A phenylalanine on a loop, with acidic side chains for neighbours, marked one edge of a largely helical site on acylphosphatase from Planctomycetia. A nanobody (VHH) was modelled against this site and mutated round by round, each variant being compared with the parent sequence, the best design up to that point. Every structure and ranking here came from computation, not from experiment.

Target sequence: MIRRDVIYRGRVQGVGFRWTTNHIAKNFDVNGTVENRTDGTVYLVVEGQLEEVDAFMLAIKGRMKNNIKDVSVTDSTSSGNFGDFRVNY

Starting nanobody: EVQLVESGGGLVQPGGSLRLSCAASGYTSSISAMGWYRQAPGKGREFVAAISWRGNTDYADSVKGRFTISRDNSKNTVYLQMNSLRAEDTAVYYCAASDKYRPLHEYWGQGTQVTVSS

A model of the two together, with the target as the first chain:
Amino acid sequence: MIRRDVIYRGRVQGVGFRWTTNHIAKNFDVNGTVENRTDGTVYLVVEGQLEEVDAFMLAIKGRMKNNIKDVSVTDSTSSGNFGDFRVNY
Amino acid sequence: EVQLVESGGGLVQPGGSLRLSCAASGYTSSISAMGWYRQAPGKGREFVAAISWRGNTDYADSVKGRFTISRDNSKNTVYLQMNSLRAEDTAVYYCAASDKYRPLHEYWGQGTQVTVSS
Repeated sequence: MIRRDVIYRGRVQGVGFRWTTNHIAKNFDVNGTVENRTDGTVYLVVEGQLEEVDAFMLAIKGRMKNNIKDVSVTDSTSSGNFGDFRVNY
Repeated sequence: EVQLVESGGGLVQPGGSLRLSCAASGYTSSISAMGWYRQAPGKGREFVAAISWRGNTDYADSVKGRFTISRDNSKNTVYLQMNSLRAEDTAVYYCAASDKYRPLHEYWGQGTQVTVSS
């Protein structure tokens, strides 16, 4: 089980990014949260088996490619603190 | 290093079907998720479908219900079954695979042409 903290930059707020991410998360075995930050970025925390997290992120990139200008990823060991995937408002 | 080779493209009439294959070779143990993208002339590359190692899938809305992504038992080959093809499905179809050891790194094939035309 891994954890990724992901920061998406670009035209990522106000474009359905969080909704799209949450929608995709229902198709894969992943837990975590997605939220807007005051600096205009979208912050994703995702935990799961590496192969599920990779498929989840491949799909996000695919659906939101025109909105994403930059992505930062921090890998760590899963906290085990998430039981589902949610949007934080 | 990983190489991806797509096959199965061709010319088909509207309403027809095609099955694309993507074979991975090289250091295939680094492959995690796989997917299909497409690029029509004059347009950017568009997401089609993705599949996880466990077989969980996601589809673009434009192909949902018509296309099916799958992997064989070795998981080094991914397929795209395309049914009810339309003129707007005309594109070069690319296979993509994620690297499990390098986040956000992907391998890409050279593509296979699909043309839907009467």

Residues are numbered sequentially along each chain, not by an antibody scheme. In the starting model, the nanobody's CDR2 lay against that phenylalanine, the target's Phe28, and the nearby Asp29, Glu51 and Glu52. CDR1 met the target helix at Asp54 and Ala55, and framework residues covered the same helix around Gly62. CDR3 reached from the helix to the target's strand residues Arg4, Val71 and Val73.

## Round 1: K100F

Lys100 in CDR3, which rested against the target's Leu50, became phenylalanine. The variant ranked far lower than the parent sequence. The ring still touched Leu50, so the contacts did not explain the drop. One possibility is that the positive charge had been useful near the target's Glu51 and Asp54.

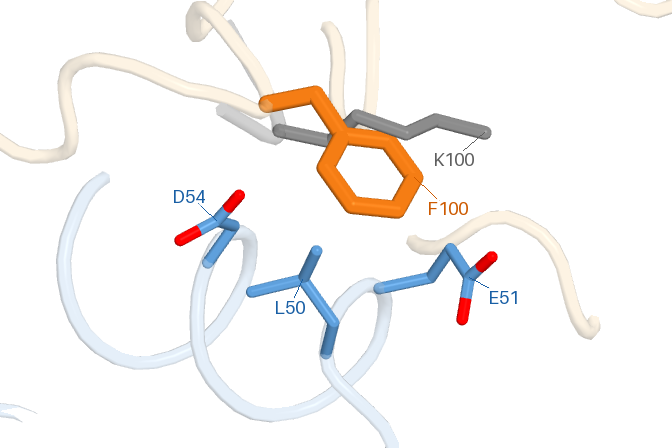
K100F beside the target's Leu50, Glu51 and Asp54, with the old side chain in gray, the new one in orange and target residues in blue. Dashes in these pictures mark polar contacts in a single prediction; a bond that most other predictions lack is treated as absent in the text.

## Round 2: N56D+S98G+L104D

Asn56 in CDR2 touched the target's Phe28 and hydrogen-bonded to its Asp29 and Glu52. In CDR3, Ser98 contacted the target's Asp54, and Leu104 its Val71 and Val73. Mutating all three gave a much lower ranking.

Asp56 lost the hydrogen bonds and put a negative charge close to Glu52, Gly98 made no lasting contact, and Asp104 only grazed the valines. Charge repulsion and lost hydrophobic packing probably outweighed the contacts gained elsewhere.

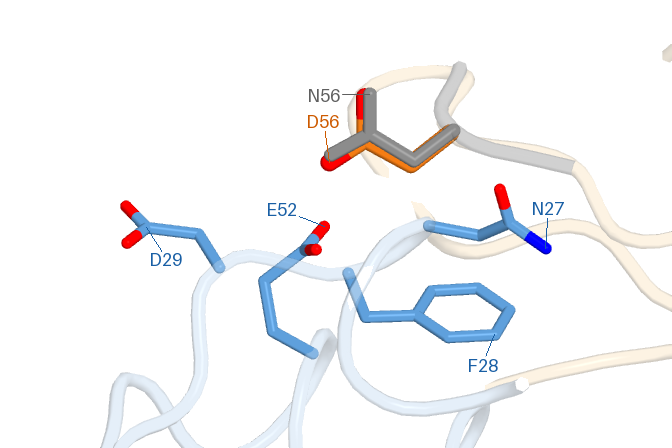
N56D with the target's Asn27, Phe28, Asp29 and Glu52.

## Round 3: S32R+N56H

Ser32 in CDR1 hydrogen-bonded to the target's Asp54, while Asn56 bridged the target's Asp29 and Glu52. This pair of mutations ranked far lower. Arg32 touched Asp54 without the hydrogen bond, and His56 bonded to Glu52 but no longer to Asp29. The smaller originals may have placed their polar groups better, though neither mutation was tested alone.

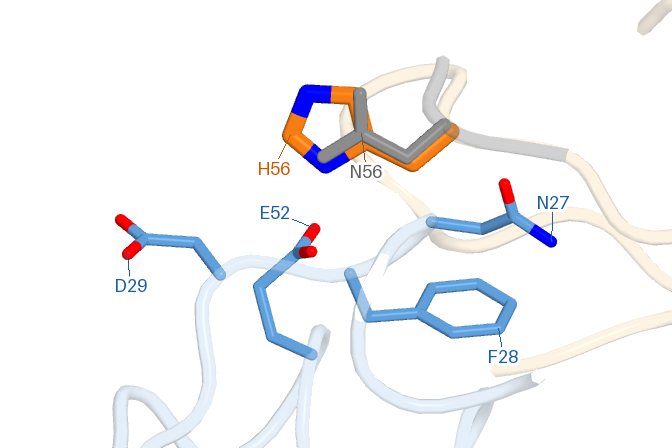
N56H among the target's Phe28, Asp29 and Glu52.

## Round 4: S52L+L104I

Ser52 in CDR2 sat against the target's Phe28 and hydrogen-bonded to its Glu52; Leu104 covered the target's Val71 and Val73. The double mutant ranked much lower, and its position on the target could not be predicted reliably. Leucine is bulkier than serine and has no hydroxyl, which made it the likelier cause, although isoleucine's different branching could also have mattered.

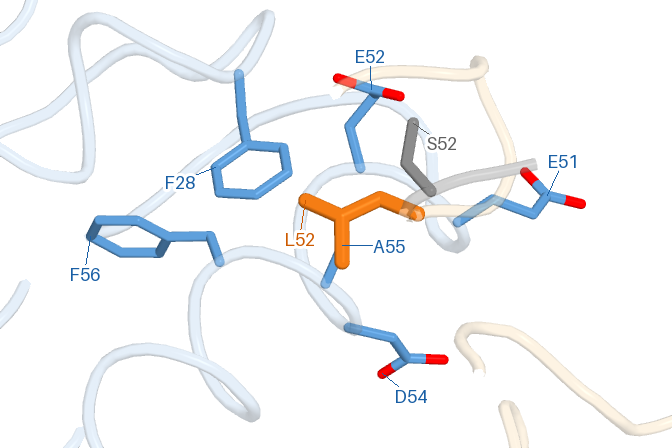
S52L overlaid on the parent's pose, with the target's Phe28, Glu52 and Ala55.

## Round 5: S32K

Ser32, the hydrogen-bond partner of the target's Asp54, was now mutated by itself. Lysine there ranked lower. It scarcely reached Asp54 and formed no salt bridge, while the binder's Asn56 lost its bond to the target's Asp29. The long side chain apparently gave up a close contact without supplying a replacement, despite its complementary charge.

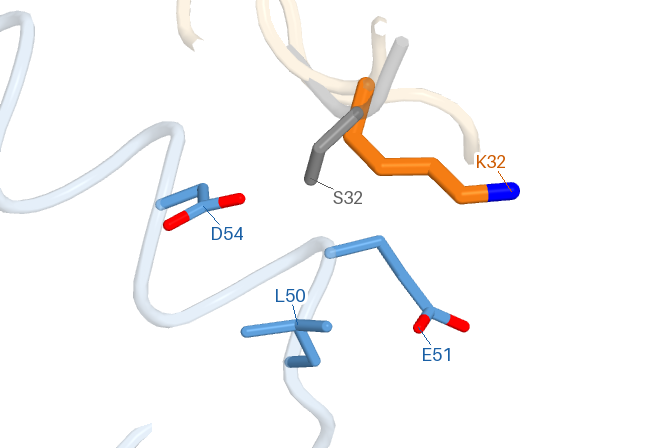
S32K near the target's Leu50, Glu51 and Asp54.

## Round 6: A33T+T57V+E106V

Ala33 in CDR1 lay on the target's Asp54 and Ala55, Thr57 in CDR2 brushed its Asn27 and Phe28, and Glu106 in CDR3 formed a salt bridge with its Lys61. The combination ranked far lower.

Thr33 added contact with the target's Leu58 and Val57 stayed peripheral, but Val106 could not pair with Lys61 and hardly touched it. The lost salt bridge was the most visible suspect.

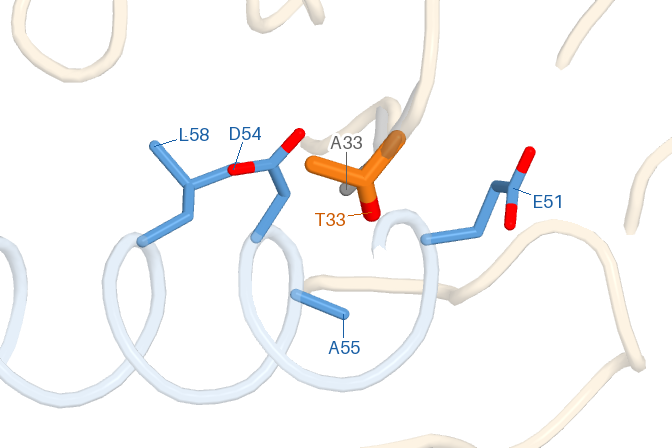
A33T with the target's Asp54, Ala55 and Leu58.

## Round 7: S52R+T57M

Arginine replaced Ser52, which bonded to the target's Glu52, and methionine replaced Thr57, at the fringe of the target's Asn27 and Phe28. The result ranked far below the parent sequence, with no dependable model of the complex. Arginine might seem a natural partner for glutamate, but there was probably too little room for it here.

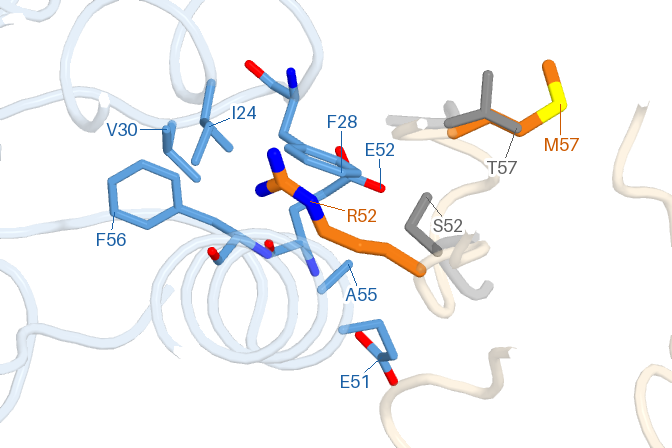
S52R+T57M superimposed on the parent's pose, near the target's Ile24, Phe28 and Glu52.

## Round 8: T57A+S98L+D99L

Thr57 made only glancing contact with the target's Asn27 and Phe28. In CDR3, Ser98 touched the target's Asp54, and Asp99 just skimmed it. This variant ranked higher and became the parent sequence.

Leu98 kept the Asp54 contact and extended to the target's Leu58, while Ala57 and Leu99 remained marginal. Elsewhere, the binder's Ala50 settled against Leu58 and its Asp61 gained a salt bridge to the target's Arg63. Covering a hydrophobic patch on the helix plausibly helped, as might removing a negative charge near Asp54, but the credit could not be divided.

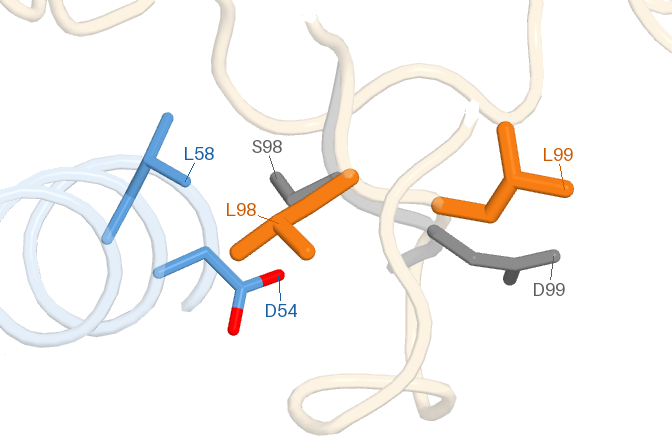
S98L+D99L beside the target's Asp54 and Leu58.

## Round 9: A33M+D58Y+Y101G

Asp58 in CDR2 touched the target's Ile24, Phe28 and Ala59, hydrogen-bonded to its Asn27 and formed a salt bridge with its Arg63. Ala33 lay on the target's Asp54 and Ala55, whereas Tyr101 in CDR3 had no regular partner. Together the mutations ranked much lower.

The nanobody shifted. Tyr58 bonded to the target's Glu52 instead of Asn27 and Arg63, Met33 traded Asp54 for the target's Glu51, and Gly101 stayed out of contact. Added bulk and the lost charge pair likely displaced the binder.

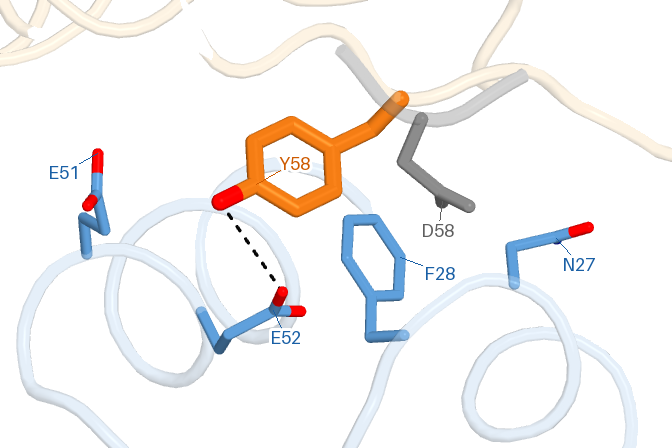
D58Y with the target's Asn27, Phe28 and Glu52, the parent overlaid on the variant's pose.

## Round 10: G35R+S52K

Gly35 in CDR1 lay just within reach of the target's Leu58, and Ser52 was tucked against its Phe28 and Glu52. With long, basic side chains at both positions, the design ranked far lower. No trustworthy placement emerged, so crowding at either position could only be inferred.

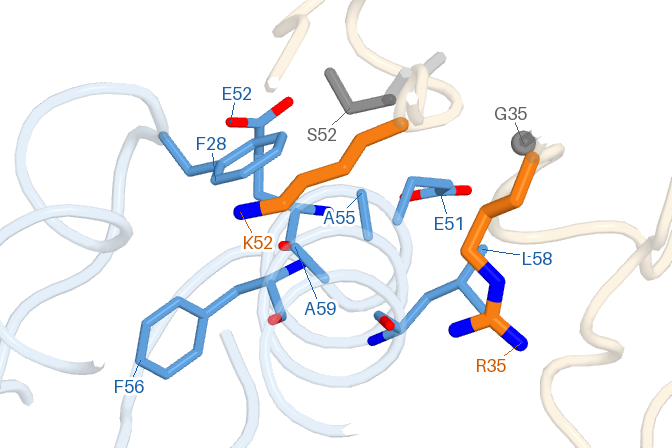
G35R+S52K laid over the parent's pose, with the target's Phe28, Glu52 and Leu58.

## Round 11: P103R

Pro103 in CDR3 leaned on the target's Arg4. Arginine in its place ranked about level with the parent sequence and was not kept.

Arg103 retained that contact, hydrogen-bonded to the backbone of the target's Val73 and formed a salt bridge with its Asp75. However, the binder's Leu104 lost its packing against Val73. The changes may have cancelled, particularly as exposed polar contacts must compete with water.

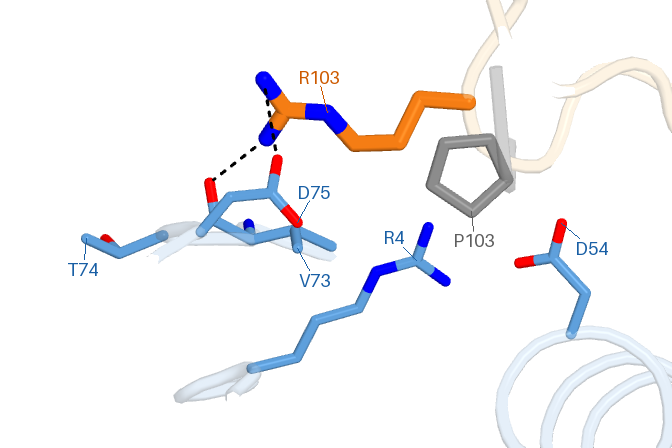
P103R beside the target's Arg4, Val73 and Asp75.

## Round 12: S52D

Ser52, hydrogen-bonded to the target's Glu52, was the only residue changed. Aspartate sent the ranking far lower and left the binding geometry uncertain. This single mutation showed that the position was sensitive by itself, presumably because a larger, negative group had replaced a small hydrogen-bond donor facing a glutamate.

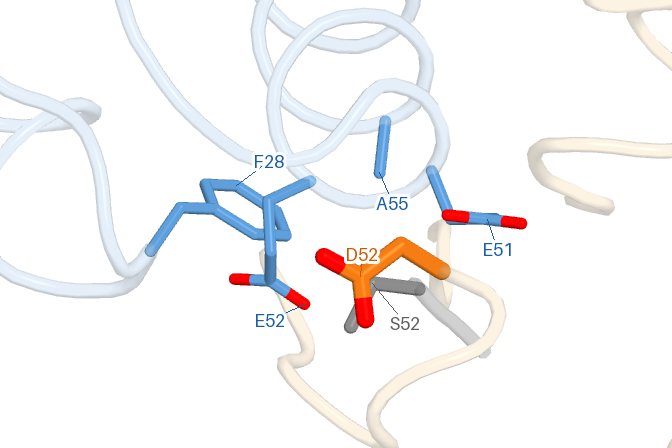
S52D placed on the parent's pose, among the target's Phe28, Glu51, Glu52 and Ala55.

## Round 13: S32Y

In the current parent sequence, Ser32 touched the target's Glu51 and hydrogen-bonded to its Asp54. Tyrosine left the ranking essentially unchanged, so serine stayed.

The ring gave up Asp54 and lay against the target's Leu50 and Glu51, while the binder's Ala33 and Glu106 gained contact with the target's Leu58. The hydrogen bond thus seemed replaceable when enough packing made up for it, which the lysine of round 5 had not provided.

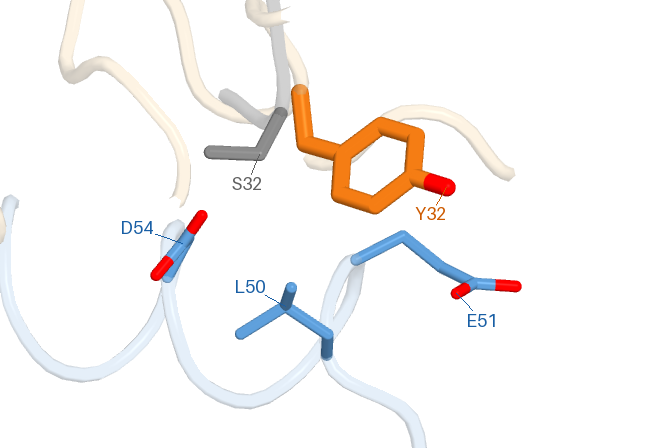
S32Y with the target's Leu50, Glu51 and Asp54.

## Round 14: S52N+Y101H+L104E

Ser52 contacted the target's Phe28 and Glu52, Tyr101 had no persistent contact, and Leu104 covered the target's Val71 and Val73. The triple mutant ranked much lower and could not be placed with confidence. Even asparagine may have been too large at binder position 52, and glutamate was a poor chemical match for the valines.

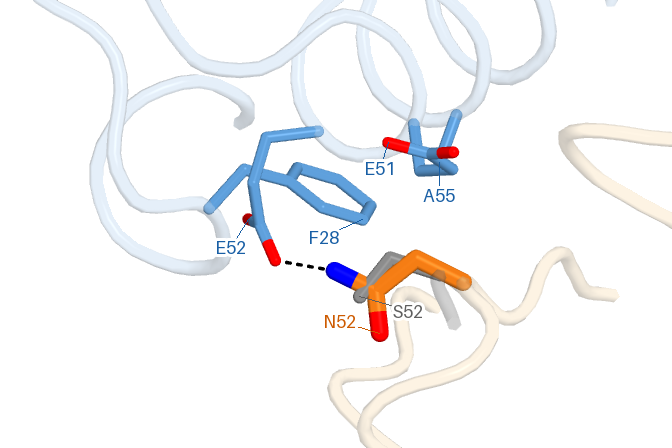
S52N near the target's Phe28, Glu51, Glu52 and Ala55.

## Round 15: A50Y+D58Q+P103H

Ala50 in CDR2 sat on the target's Leu58 and Ala59, Asp58 linked its Asn27 and Arg63, and Pro103 touched its Arg4. These mutations ranked far lower.

The binder moved, and its Ser32 and Ala33 left the target's Asp54. Tyr50 and Gln58 both hydrogen-bonded to the target's Glu52, while His103 made only faint contact. As in round 9, new bonds in a shifted arrangement apparently did not repay the loss of the original ones.

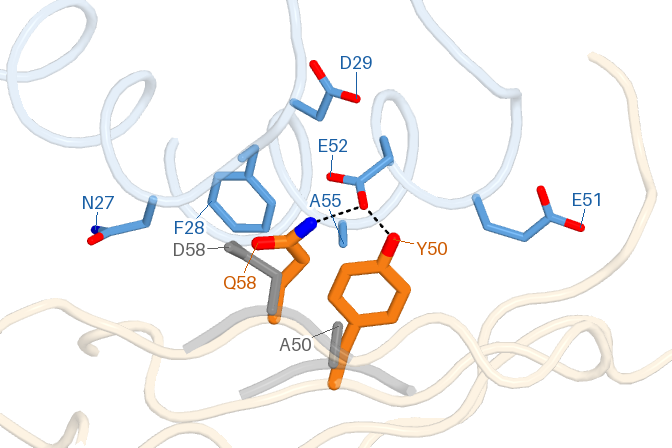
A50Y+D58Q with the target's Phe28, Glu52 and Ala55, the parent superimposed on the variant's pose.

## Round 16: W53R

Trp53 in CDR2 rested on the target's Glu51. The arginine variant ranked higher and was carried forward. Arg53 touched the same residue without a modelled salt bridge, so the contacts offered no clear explanation. A positive charge may simply have suited this acidic surface better than a large aromatic ring.

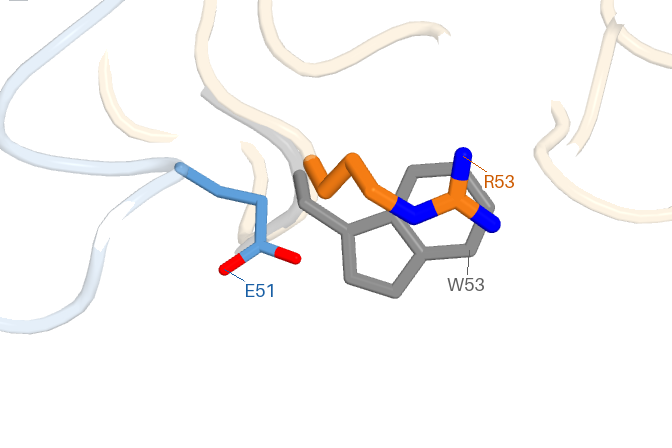
W53R beside the target's Glu51.

## Round 17: L98H+P103V+L104Y

All three mutations fell in CDR3. Leu98 touched the target's Asp54 and Leu58, Pro103 its Arg4, and Leu104 its Val71 and Val73, with a backbone hydrogen bond to its Lys61. The variant ranked lower.

His98 kept only Leu58, and Val103 moved to the target's Met57. Tyr104 lay against Lys61 and Val71 but lost Val73 and the hydrogen bond. The leucines and the rigid proline probably fitted the loop more closely to this surface.

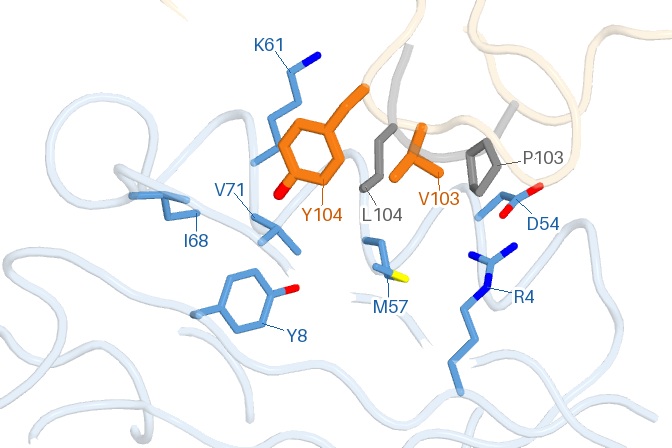
P103V+L104Y with the target's Arg4, Met57, Lys61 and Val71.

## Round 18: M34S+Y101G

Met34 in CDR1 only grazed the target's Leu58, and Tyr101 in CDR3 had no stable contact with the target. The pair ranked higher, giving a new parent sequence.

The contacts were unchanged and did not account for the gain; an effect on loop shape or flexibility was possible. Y101G had also appeared in round 9, which suggested that the other two mutations had driven that drop.

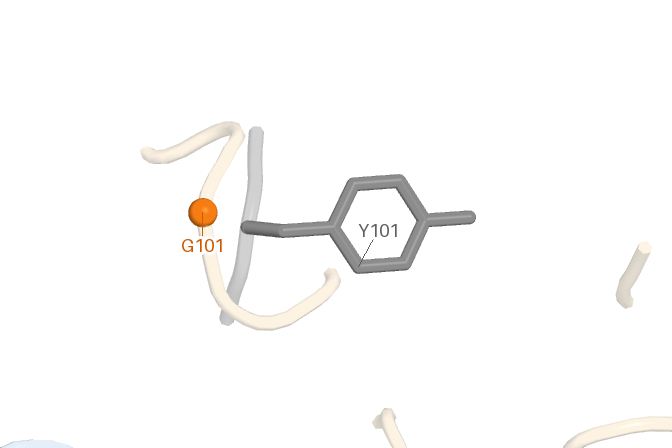
Y101G, with no target residue near enough to be drawn.

## Round 19: S34N+A50L+D58E

Ser34 lay at the edge of the target's Leu58, and Ala50 touched its Leu58 and Ala59. Asp58 contacted the target's Ile24, Phe28 and Ala59 while bonding to its Asn27 and Arg63. This design ranked lower and was set aside.

Asn34 had no steady contact, and Leu50 additionally reached the target's Phe28 and Ala55. Glu58 preserved the polar links but lost Ile24, and the binder's Ala33, Phe47 and Ser52 all lost some packing. The larger side chains may have eased their neighbours away from the target.

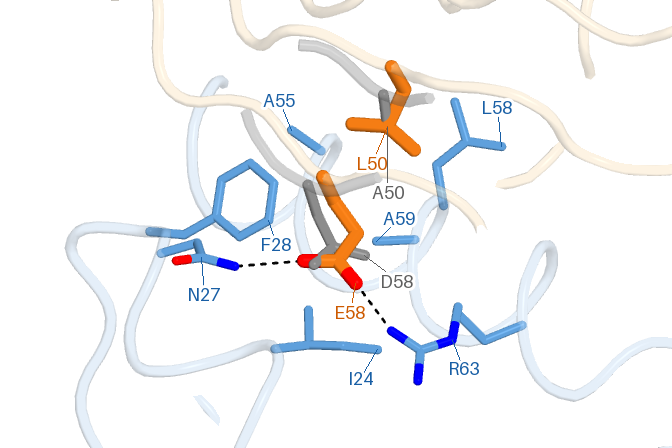
A50L+D58E among the target's Ile24, Asn27, Phe28, Leu58 and Arg63.

## The resulting design

The best design overall came from round 18. It carried M34S+W53R+T57A+S98L+D99L+Y101G, ranked far higher than the starting nanobody and had a confidently predicted interface.

Final sequence: EVQLVESGGGLVQPGGSLRLSCAASGYTSSISASGWYRQAPGKGREFVAAISRRGNADYADSVKGRFTISRDNSKNTVYLQMNSLRAEDTAVYYCAALLKGRPLHEYWGQGTQVTVSS

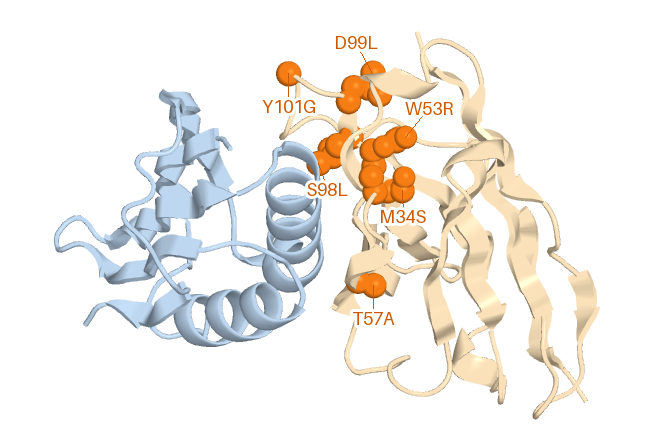
The whole final complex, with the target in pale blue, the binder in pale orange and side chains that differ from the start as orange spheres.

The predictions favored compact polar residues in CDR2 around the target's Phe28: Ser52 bonding to the target's Glu52, Asn56 to its Asp29 and Glu52, and Asp58 to its Asn27 and Arg63. They also favored small residues at binder positions 33 and 50 against the helix, Leu98 over the target's Leu58, Leu104 on its Val71 and Val73, and Glu106 opposite its Lys61. Most of these preferences were inferred from combined mutations. Single mutations supported Ser52 over aspartate, and the basic Arg53 and Lys100 over aromatic residues near the helix's acidic end.

The clearest thing to avoid was replacing the binder's Ser52, since every variant that did so ranked far lower. Bulk at binder positions 33, 35, 50 or 58 and acidic residues at 56 or 104 also accompanied lower rankings. Tyrosine at 32 and arginine at 103 were tolerated without benefit. Predicted binding improved when the close-fitting polar core was left intact and the residues around it were adjusted.